# Nanobody design against a DUF2116 family Zn-ribbon protein

The target was a DUF2116 family Zn-ribbon domain-containing protein from Bacteroidota.

Target sequence: MYLYQNFSAVERKCLDCGDVMHGRIDKKFCSDQCRNNYNNRLNRDSNNFVRNVHGLLRKNRRILADLYTEGKIKVHKDALFALGYNFSFFTHVIETSDGKRYQYCFEYGYTEAGDDFIELKQNSQYLDYQ

Starting nanobody, numbered sequentially rather than by an antibody scheme: EVQLVESGGGLVQPGGSLTLSCAASGFTSDIFMEAWYRQAPGKKRELVAGINNYEMTYYMDSVKGRFTISRDNAKNSVYLQMNSLRAEDTAVYYCARKDFGKGIRFIGFISWGQGTLVTVSS

The two are predicted to dock like this:
Amino acid sequence: MYLYQNFSAVERKCLDCGDVMHGRIDKKFCSDQCRNNYNNRLNRDSNNFVRNVHGLLRKNRRILADLYTEGKIKVHKDALFALGYNFSFFTHVIETSDGKRYQYCFEYGYTEAGDDFIELKQNSQYLDYQ
Amino acid sequence: EVQLVESGGGLVQPGGSLTLSCAASGFTSDIFMEAWYRQAPGKKRELVAGINNYEMTYYMDSVKGRFTISRDNAKNSVYLQMNSLRAEDTAVYYCARKDFGKGIRFIGFISWGQGTLVTVSS
């Protein structure tokens, strides 16, 4: 009697194209092309957005890192803009016990220092402990 | 020496359009921004729009969606396309360039044009 259970009497459909499939019960796609199409559709929009945001964050980090390692700790915000810094994108904010608010792109960040100046900081301890 | 020459100001009706131009000449650094400022009678000079060497832009809130700043690198020129003009846009408009050359403490040196008058009146 379980011979009928081994025949896939229930229609199993390709997750990409919707065609009826035959074969192994765990088969999800009728072809490698259908598998690739499905996976690409699932990830296309979110991967593009995430990749773009990561790129913006990495550029911001590079700008802060270059200034910091060159010893240019206090700079005007207009200089960040001129270097291509995007103020809309950061990874996190830390408030210190003295009330200063630091905005970070990964391990490099800044705080406001008055008159549109900022002061740079590196905090690699955060990344070490994740 | 950076020199800035504005043009394109004039009288226009509300809802009208103007294009301001700013031709830059002289020595420039790779780290800079260019901007349009405006000053209405009895008001402080205010930043209207800015652009950097990567064509990233900034706009004050009251002009977003109506004004567009752009740059022509070949002509070393900056433009301000002003659409849907309102009476409150009446001002002298100034082109400005802020340079942050190497070895400078990144305070920047700002150069100004002479200004061009925009009057929006019915």

Nothing was measured in a laboratory: every structure and every verdict on a mutation came from computational prediction.

## CDR2 and the far end of CDR3

The first round made Y54K in CDR2, where the tyrosine rested against target Leu83 and Gly84. The predicted effect was strongly negative, and the starting sequence remained the working design. The variant could not be placed on the target with confidence, so its contacts were unknown. A flexible, charged lysine was probably a poor substitute for a ring covering a nonpolar patch.

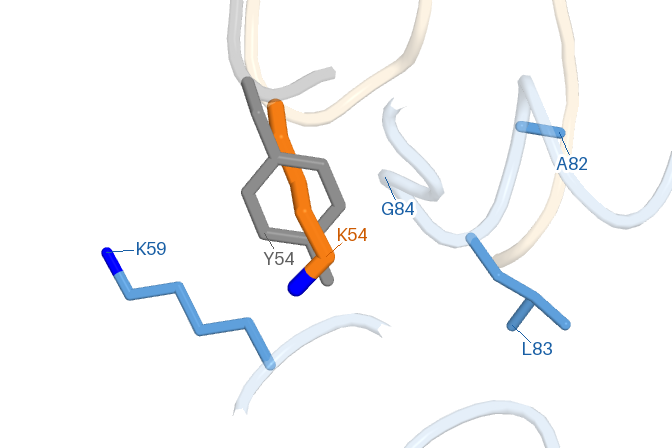
Y54K near target Lys59, Ala82, Leu83 and Gly84, with the old side chain gray, the new one orange and target residues blue. Each close-up shows one of several predicted models, with close polar atoms joined by dashes; the text follows the consensus of the predictions, so the two can differ.

R105L replaced a CDR3 arginine that had no consistent contact with the target at this stage. The mutation was predicted to be tolerated, but was not kept. Leucine only grazed target Val75, apparently burying too little surface to matter.

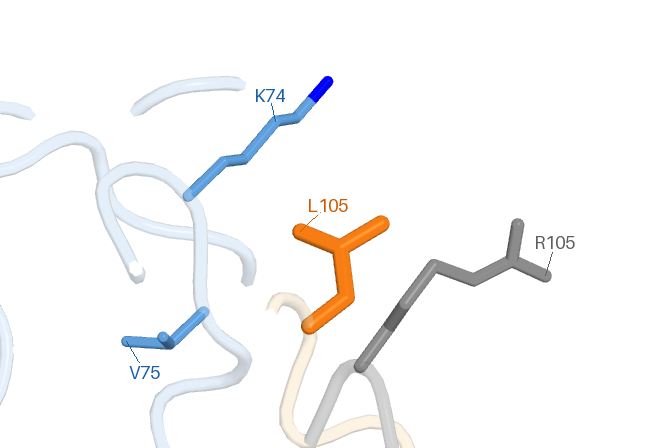
R105L beside target Lys74 and Val75.

Further along CDR3, G108P changed a glycine that also lacked a stable partner. This variant ranked far better and became the working design. The proline lay against target His76, and contacts appeared elsewhere: binder Tyr58 met target Phe81, and binder Ile104 met target Gly71 and Lys72. Proline restricts the backbone where glycine leaves it free, so it may have held the loop in a suitable shape as well as adding a contact.

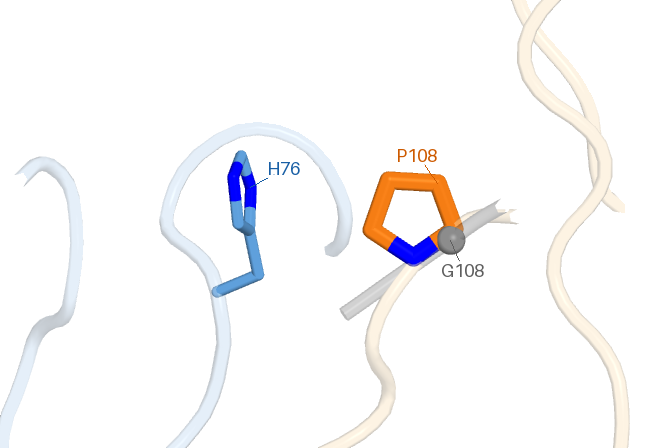
G108P next to target His76.

The next round, I51V+P108Q, shortened a CDR2 isoleucine at the fringe of target Phe81 and replaced the proline lying against target His76. The pair was predicted to bind much more weakly and was dropped. Binder Val51 stayed as marginal as the isoleucine had been, while Gln108 hardly reached the histidine. Binder Ile104 left target Gly71 and Lys72, although binder Phe106 picked up target Leu67. These CDR3 shifts suggested that losing the proline mattered, but a cost from I51V could not be excluded.

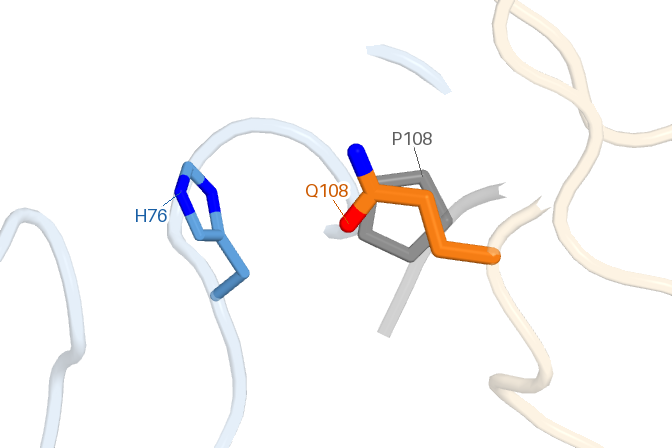
P108Q with target His76.

## The nonpolar surface around target Ala79 to Leu83

F106D put a carboxylate in place of a CDR3 ring nestled among target Lys72, Val75, Ala79 and Leu83. It ranked worse than the working design, so phenylalanine stayed. Aspartate made only glancing contact with target Lys74 and Phe117. The loop also rearranged: binder Gly103 formed a backbone hydrogen bond to target Lys72, and binder Ile104 moved onto target Leu83. Despite the nearby lysines, this site seemed to need hydrophobic bulk, since a charge is costly to pull out of water.

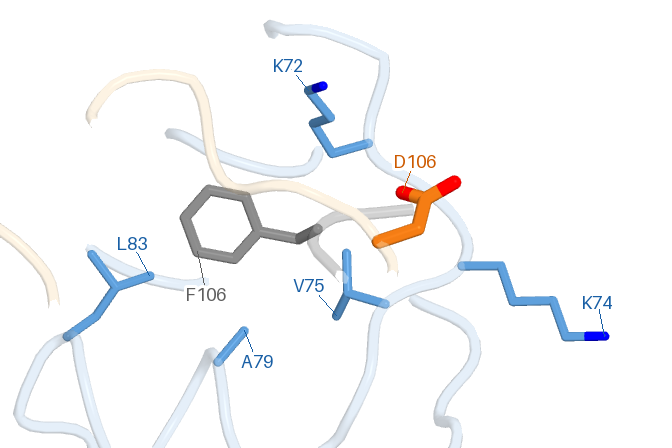
F106D among target Lys72, Lys74, Val75, Ala79 and Leu83.

M33F+I104N altered the CDR1 methionine touching target Asp78 and Phe81, along with the CDR3 isoleucine touching target Gly71 and Lys72. The combination was predicted to be damaging and was set aside. Binder Phe33 kept the methionine's partners and added target Ala82, whereas Asn104 merely brushed target Lys72, Lys74 and Val75. Binder Lys102 gained a backbone hydrogen bond to target Lys72. Lost nonpolar packing at position 104, an awkwardly large ring at 33, or both could have outweighed the gains.

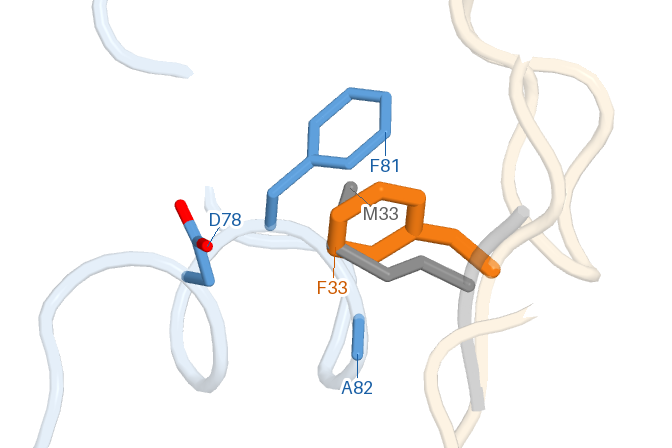
M33F facing target Asp78, Phe81 and Ala82.

In M33I+T57I, the same methionine over target Asp78 and Phe81 became isoleucine, as did a CDR2 threonine in faint contact with that phenylalanine. Predicted to bind more tightly, this variant became the working design, with G108P retained. Binder Ile33 reached target Asp78, Phe81 and Ala82, binder Ile57 remained peripheral, and binder Tyr58 lost its contact with target Phe81. Phenylalanine at position 33 had reached the same residues, so those contacts alone did not explain the difference. A compact, branched side chain may have fitted better, but neither mutation was tested alone.

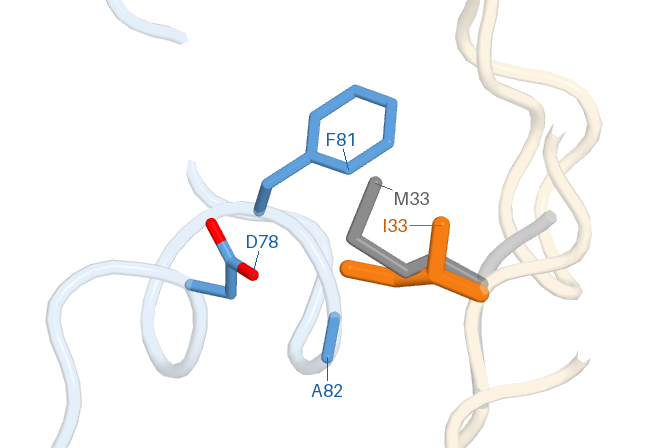
M33I facing target Asp78, Phe81 and Ala82.

F32I+F100Y changed two binder phenylalanines: Phe32 in CDR1 skimmed target Ala82, and Phe100 in CDR3 sat against target Asp78 and Ala82. The result ranked far worse and was not carried forward. Binder Tyr100 kept both partners and added a hydrogen bond to the aspartate, but Ile32 had no lasting contact and binder Ile33 lost target Asp78. The new bond may not have repaid the cost of burying a hydroxyl, or the ring at position 32 may have been supporting CDR1.

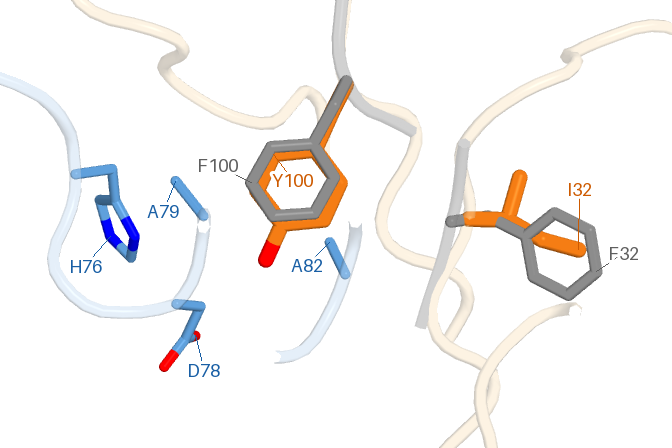
F32I+F100Y with target His76, Asp78, Ala79 and Ala82.

N52V+F106W came next. Binder Asn52 lay against target Phe81 and hydrogen-bonded to its backbone, while binder Phe106 occupied the site formed by target Lys72, Val75, Ala79 and Leu83. Together the mutations were predicted to be severely damaging, and both were discarded. Valine touched target Phe81 and Ala82 but could not supply the hydrogen bond, and binder Tyr54 came away from target Leu83 and Gly84. Tryptophan traded target Val75 for Leu67. The missing bond may have unseated CDR2, though the larger ring could also have displaced the binder.

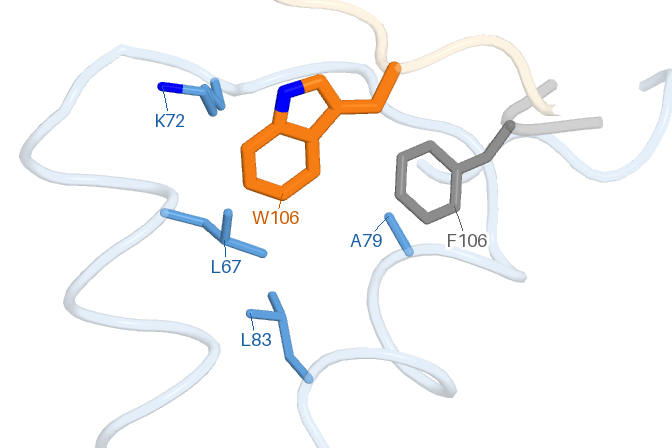
F106W with target Leu67, Lys72, Ala79 and Leu83, the old binder superimposed on the new pose.

F32Y added a hydroxyl to the CDR1 ring that lightly touched target Ala82. Its predicted effect was neutral, leaving the working design unchanged. The tyrosine found no consistent partner, while binder Tyr58 regained target Phe81. Direct contact from position 32 therefore seemed unimportant, although a structural role for its ring remained possible.

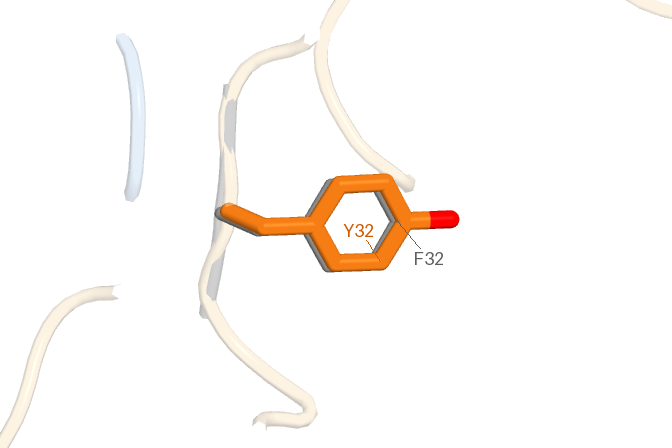
F32Y, with no target residue near enough to be drawn.

G50N+F100Y gave a side chain to a CDR2 glycine just within reach of target Phe81, and again added a hydroxyl to the ring over target Asp78 and Ala82. Binding was predicted to be far weaker, and the pair was rejected. Binder Asn50 and Met56 now pressed against target Phe81, and binder Tyr100 added target Ala79, but binder Phe106 lost target Val75. The contacts did not readily explain so large a drop. Both variants containing F100Y had fared badly, which cast suspicion on the tyrosine without isolating it.

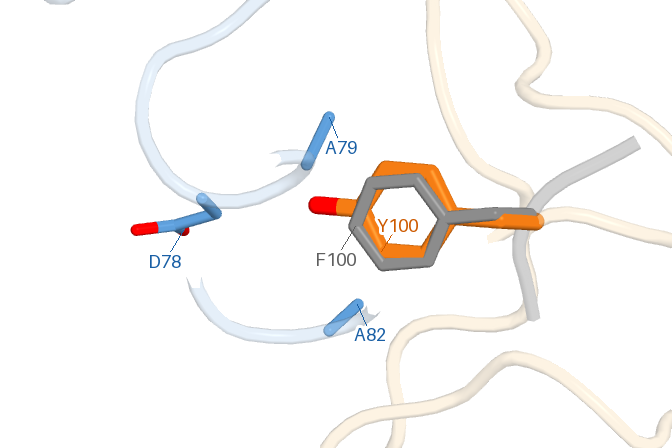
F100Y beside target Asp78, Ala79 and Ala82.

## The flanks at target Gly84 and His76

M56Q swapped a CDR2 methionine lying along target Gly84 and Asn86 for a polar residue of similar length. The variant ranked about the same, and methionine was retained. Glutamine stayed against target Gly84 and hydrogen-bonded to its backbone, but gave up target Asn86. The new bond and the lost packing plausibly cancelled out.

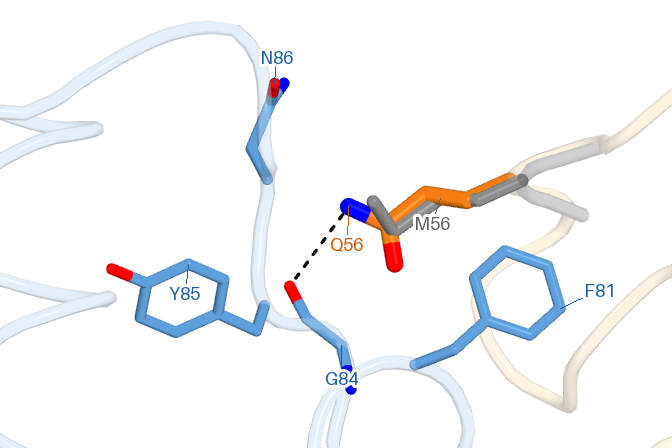
M56Q near target Phe81, Gly84, Tyr85 and Asn86.

I104S+F106E replaced two hydrophobic CDR3 residues, the isoleucine against target Gly71 and Lys72 and the phenylalanine against target Lys72, Val75, Ala79 and Leu83. A large negative effect was predicted, so neither was adopted. Serine made no stable contact, and glutamate was left with a main-chain hydrogen bond to the backbone of target His76. Binder Arg105 lost its own backbone bond to that histidine, along with its contact with target Phe117. As with F106D, an acid seemed unable to replace the ring, though the serine may have shared the blame.

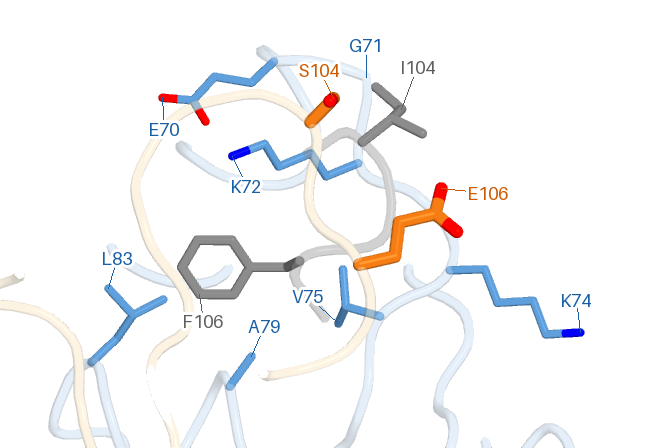
I104S+F106E with target Glu70, Gly71, Lys72, Lys74, Val75, Ala79 and Leu83.

With I104E+P108N, the isoleucine beside target Gly71 and Lys72 became acidic, and the proline on target His76 became asparagine. This design ranked far below the working design, which stood. Neither new residue held a contact. Binder Arg105 lost its backbone bond to target His76, and both it and binder Ile107 parted from target Phe117. The spread of these losses suggested that this whole stretch of CDR3 had loosened.

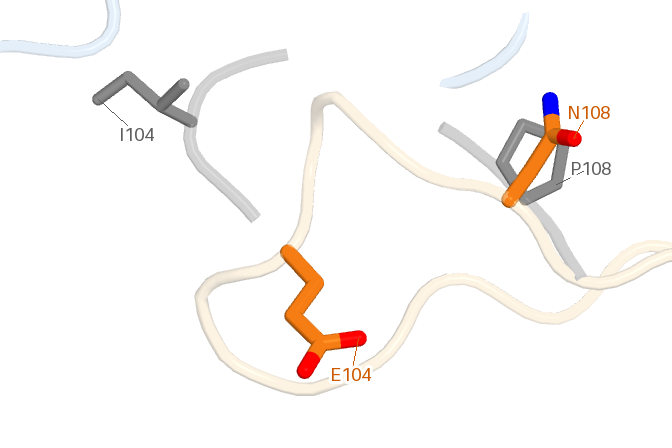
I104E+P108N, with the old binder superimposed on the new pose and no target residue near enough to be drawn.

N52W+R105W placed tryptophans in CDR2 and CDR3. Binder Asn52 had contacted target Phe81 and bonded to its backbone. Binder Arg105 had paired backbones with target His76 and leaned on target Phe117, with its charge close to that of target Lys74. The double mutation was predicted to be highly damaging and was not kept. No reliable model of the complex emerged to explain why. Loss of the asparagine's hydrogen bond would have matched the N52V round, but either bulky ring might also have caused crowding.

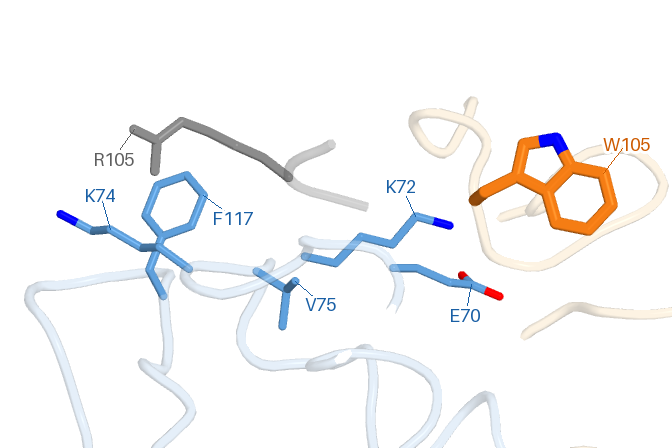
R105W with target Glu70, Lys72, Lys74, Val75 and Phe117, the variant superimposed on the earlier design's pose.

## The interface as a whole

The best design carried M33I+T57I+G108P. It ranked far better than the start, and its interface was predicted with confidence.

Final sequence: EVQLVESGGGLVQPGGSLTLSCAASGFTSDIFIEAWYRQAPGKKRELVAGINNYEMIYYMDSVKGRFTISRDNAKNSVYLQMNSLRAEDTAVYYCARKDFGKGIRFIPFISWGQGTLVTVSS

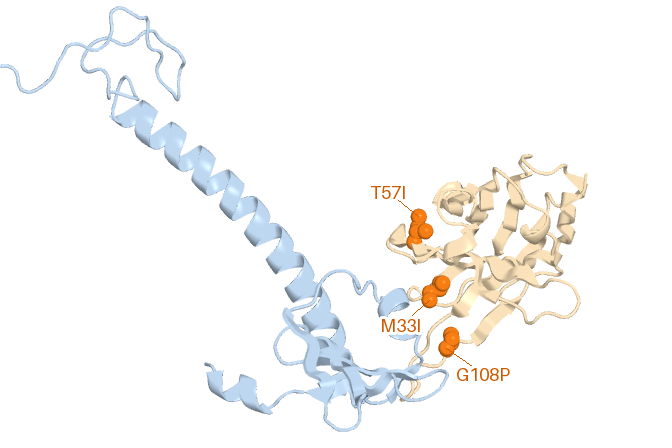
The final complex, with the target pale blue, the binder pale orange and the side chains that differ from the start as orange spheres.

The predictions favored mostly nonpolar coverage of the target's helical surface from Asp78 to Leu83. Binder Ile31, Ile33, Tyr54, Phe100 and Phe106 supplied it, with single mutations supporting the aromatic rings at 54 and 106. Two polar contacts accompanied them: a salt bridge from binder Lys98 to target Asp78, never tested by mutation, and a hydrogen bond from the small amide of binder Asn52 to the backbone of target Phe81.

Along the target's strands and adjoining loop, proline at binder position 108 was the clearest predicted advantage. Hydrophobic Ile104 and Ile107 and the backbone of Arg105 completed that side of the binder. Tyrosine at 32, glutamine at 56 and, in the starting design, leucine at 105 were tolerated without benefit.

The predictions argued against lysine at binder position 54 and acids at 106. Less certainly, because the evidence came from paired mutations, they also disfavored polar residues at 104 or 108, tyrosine at 100 and replacement of Asn52. Overall they favored preserving the nonpolar fit and the proline in CDR3 over adding hydrogen bonds or larger rings.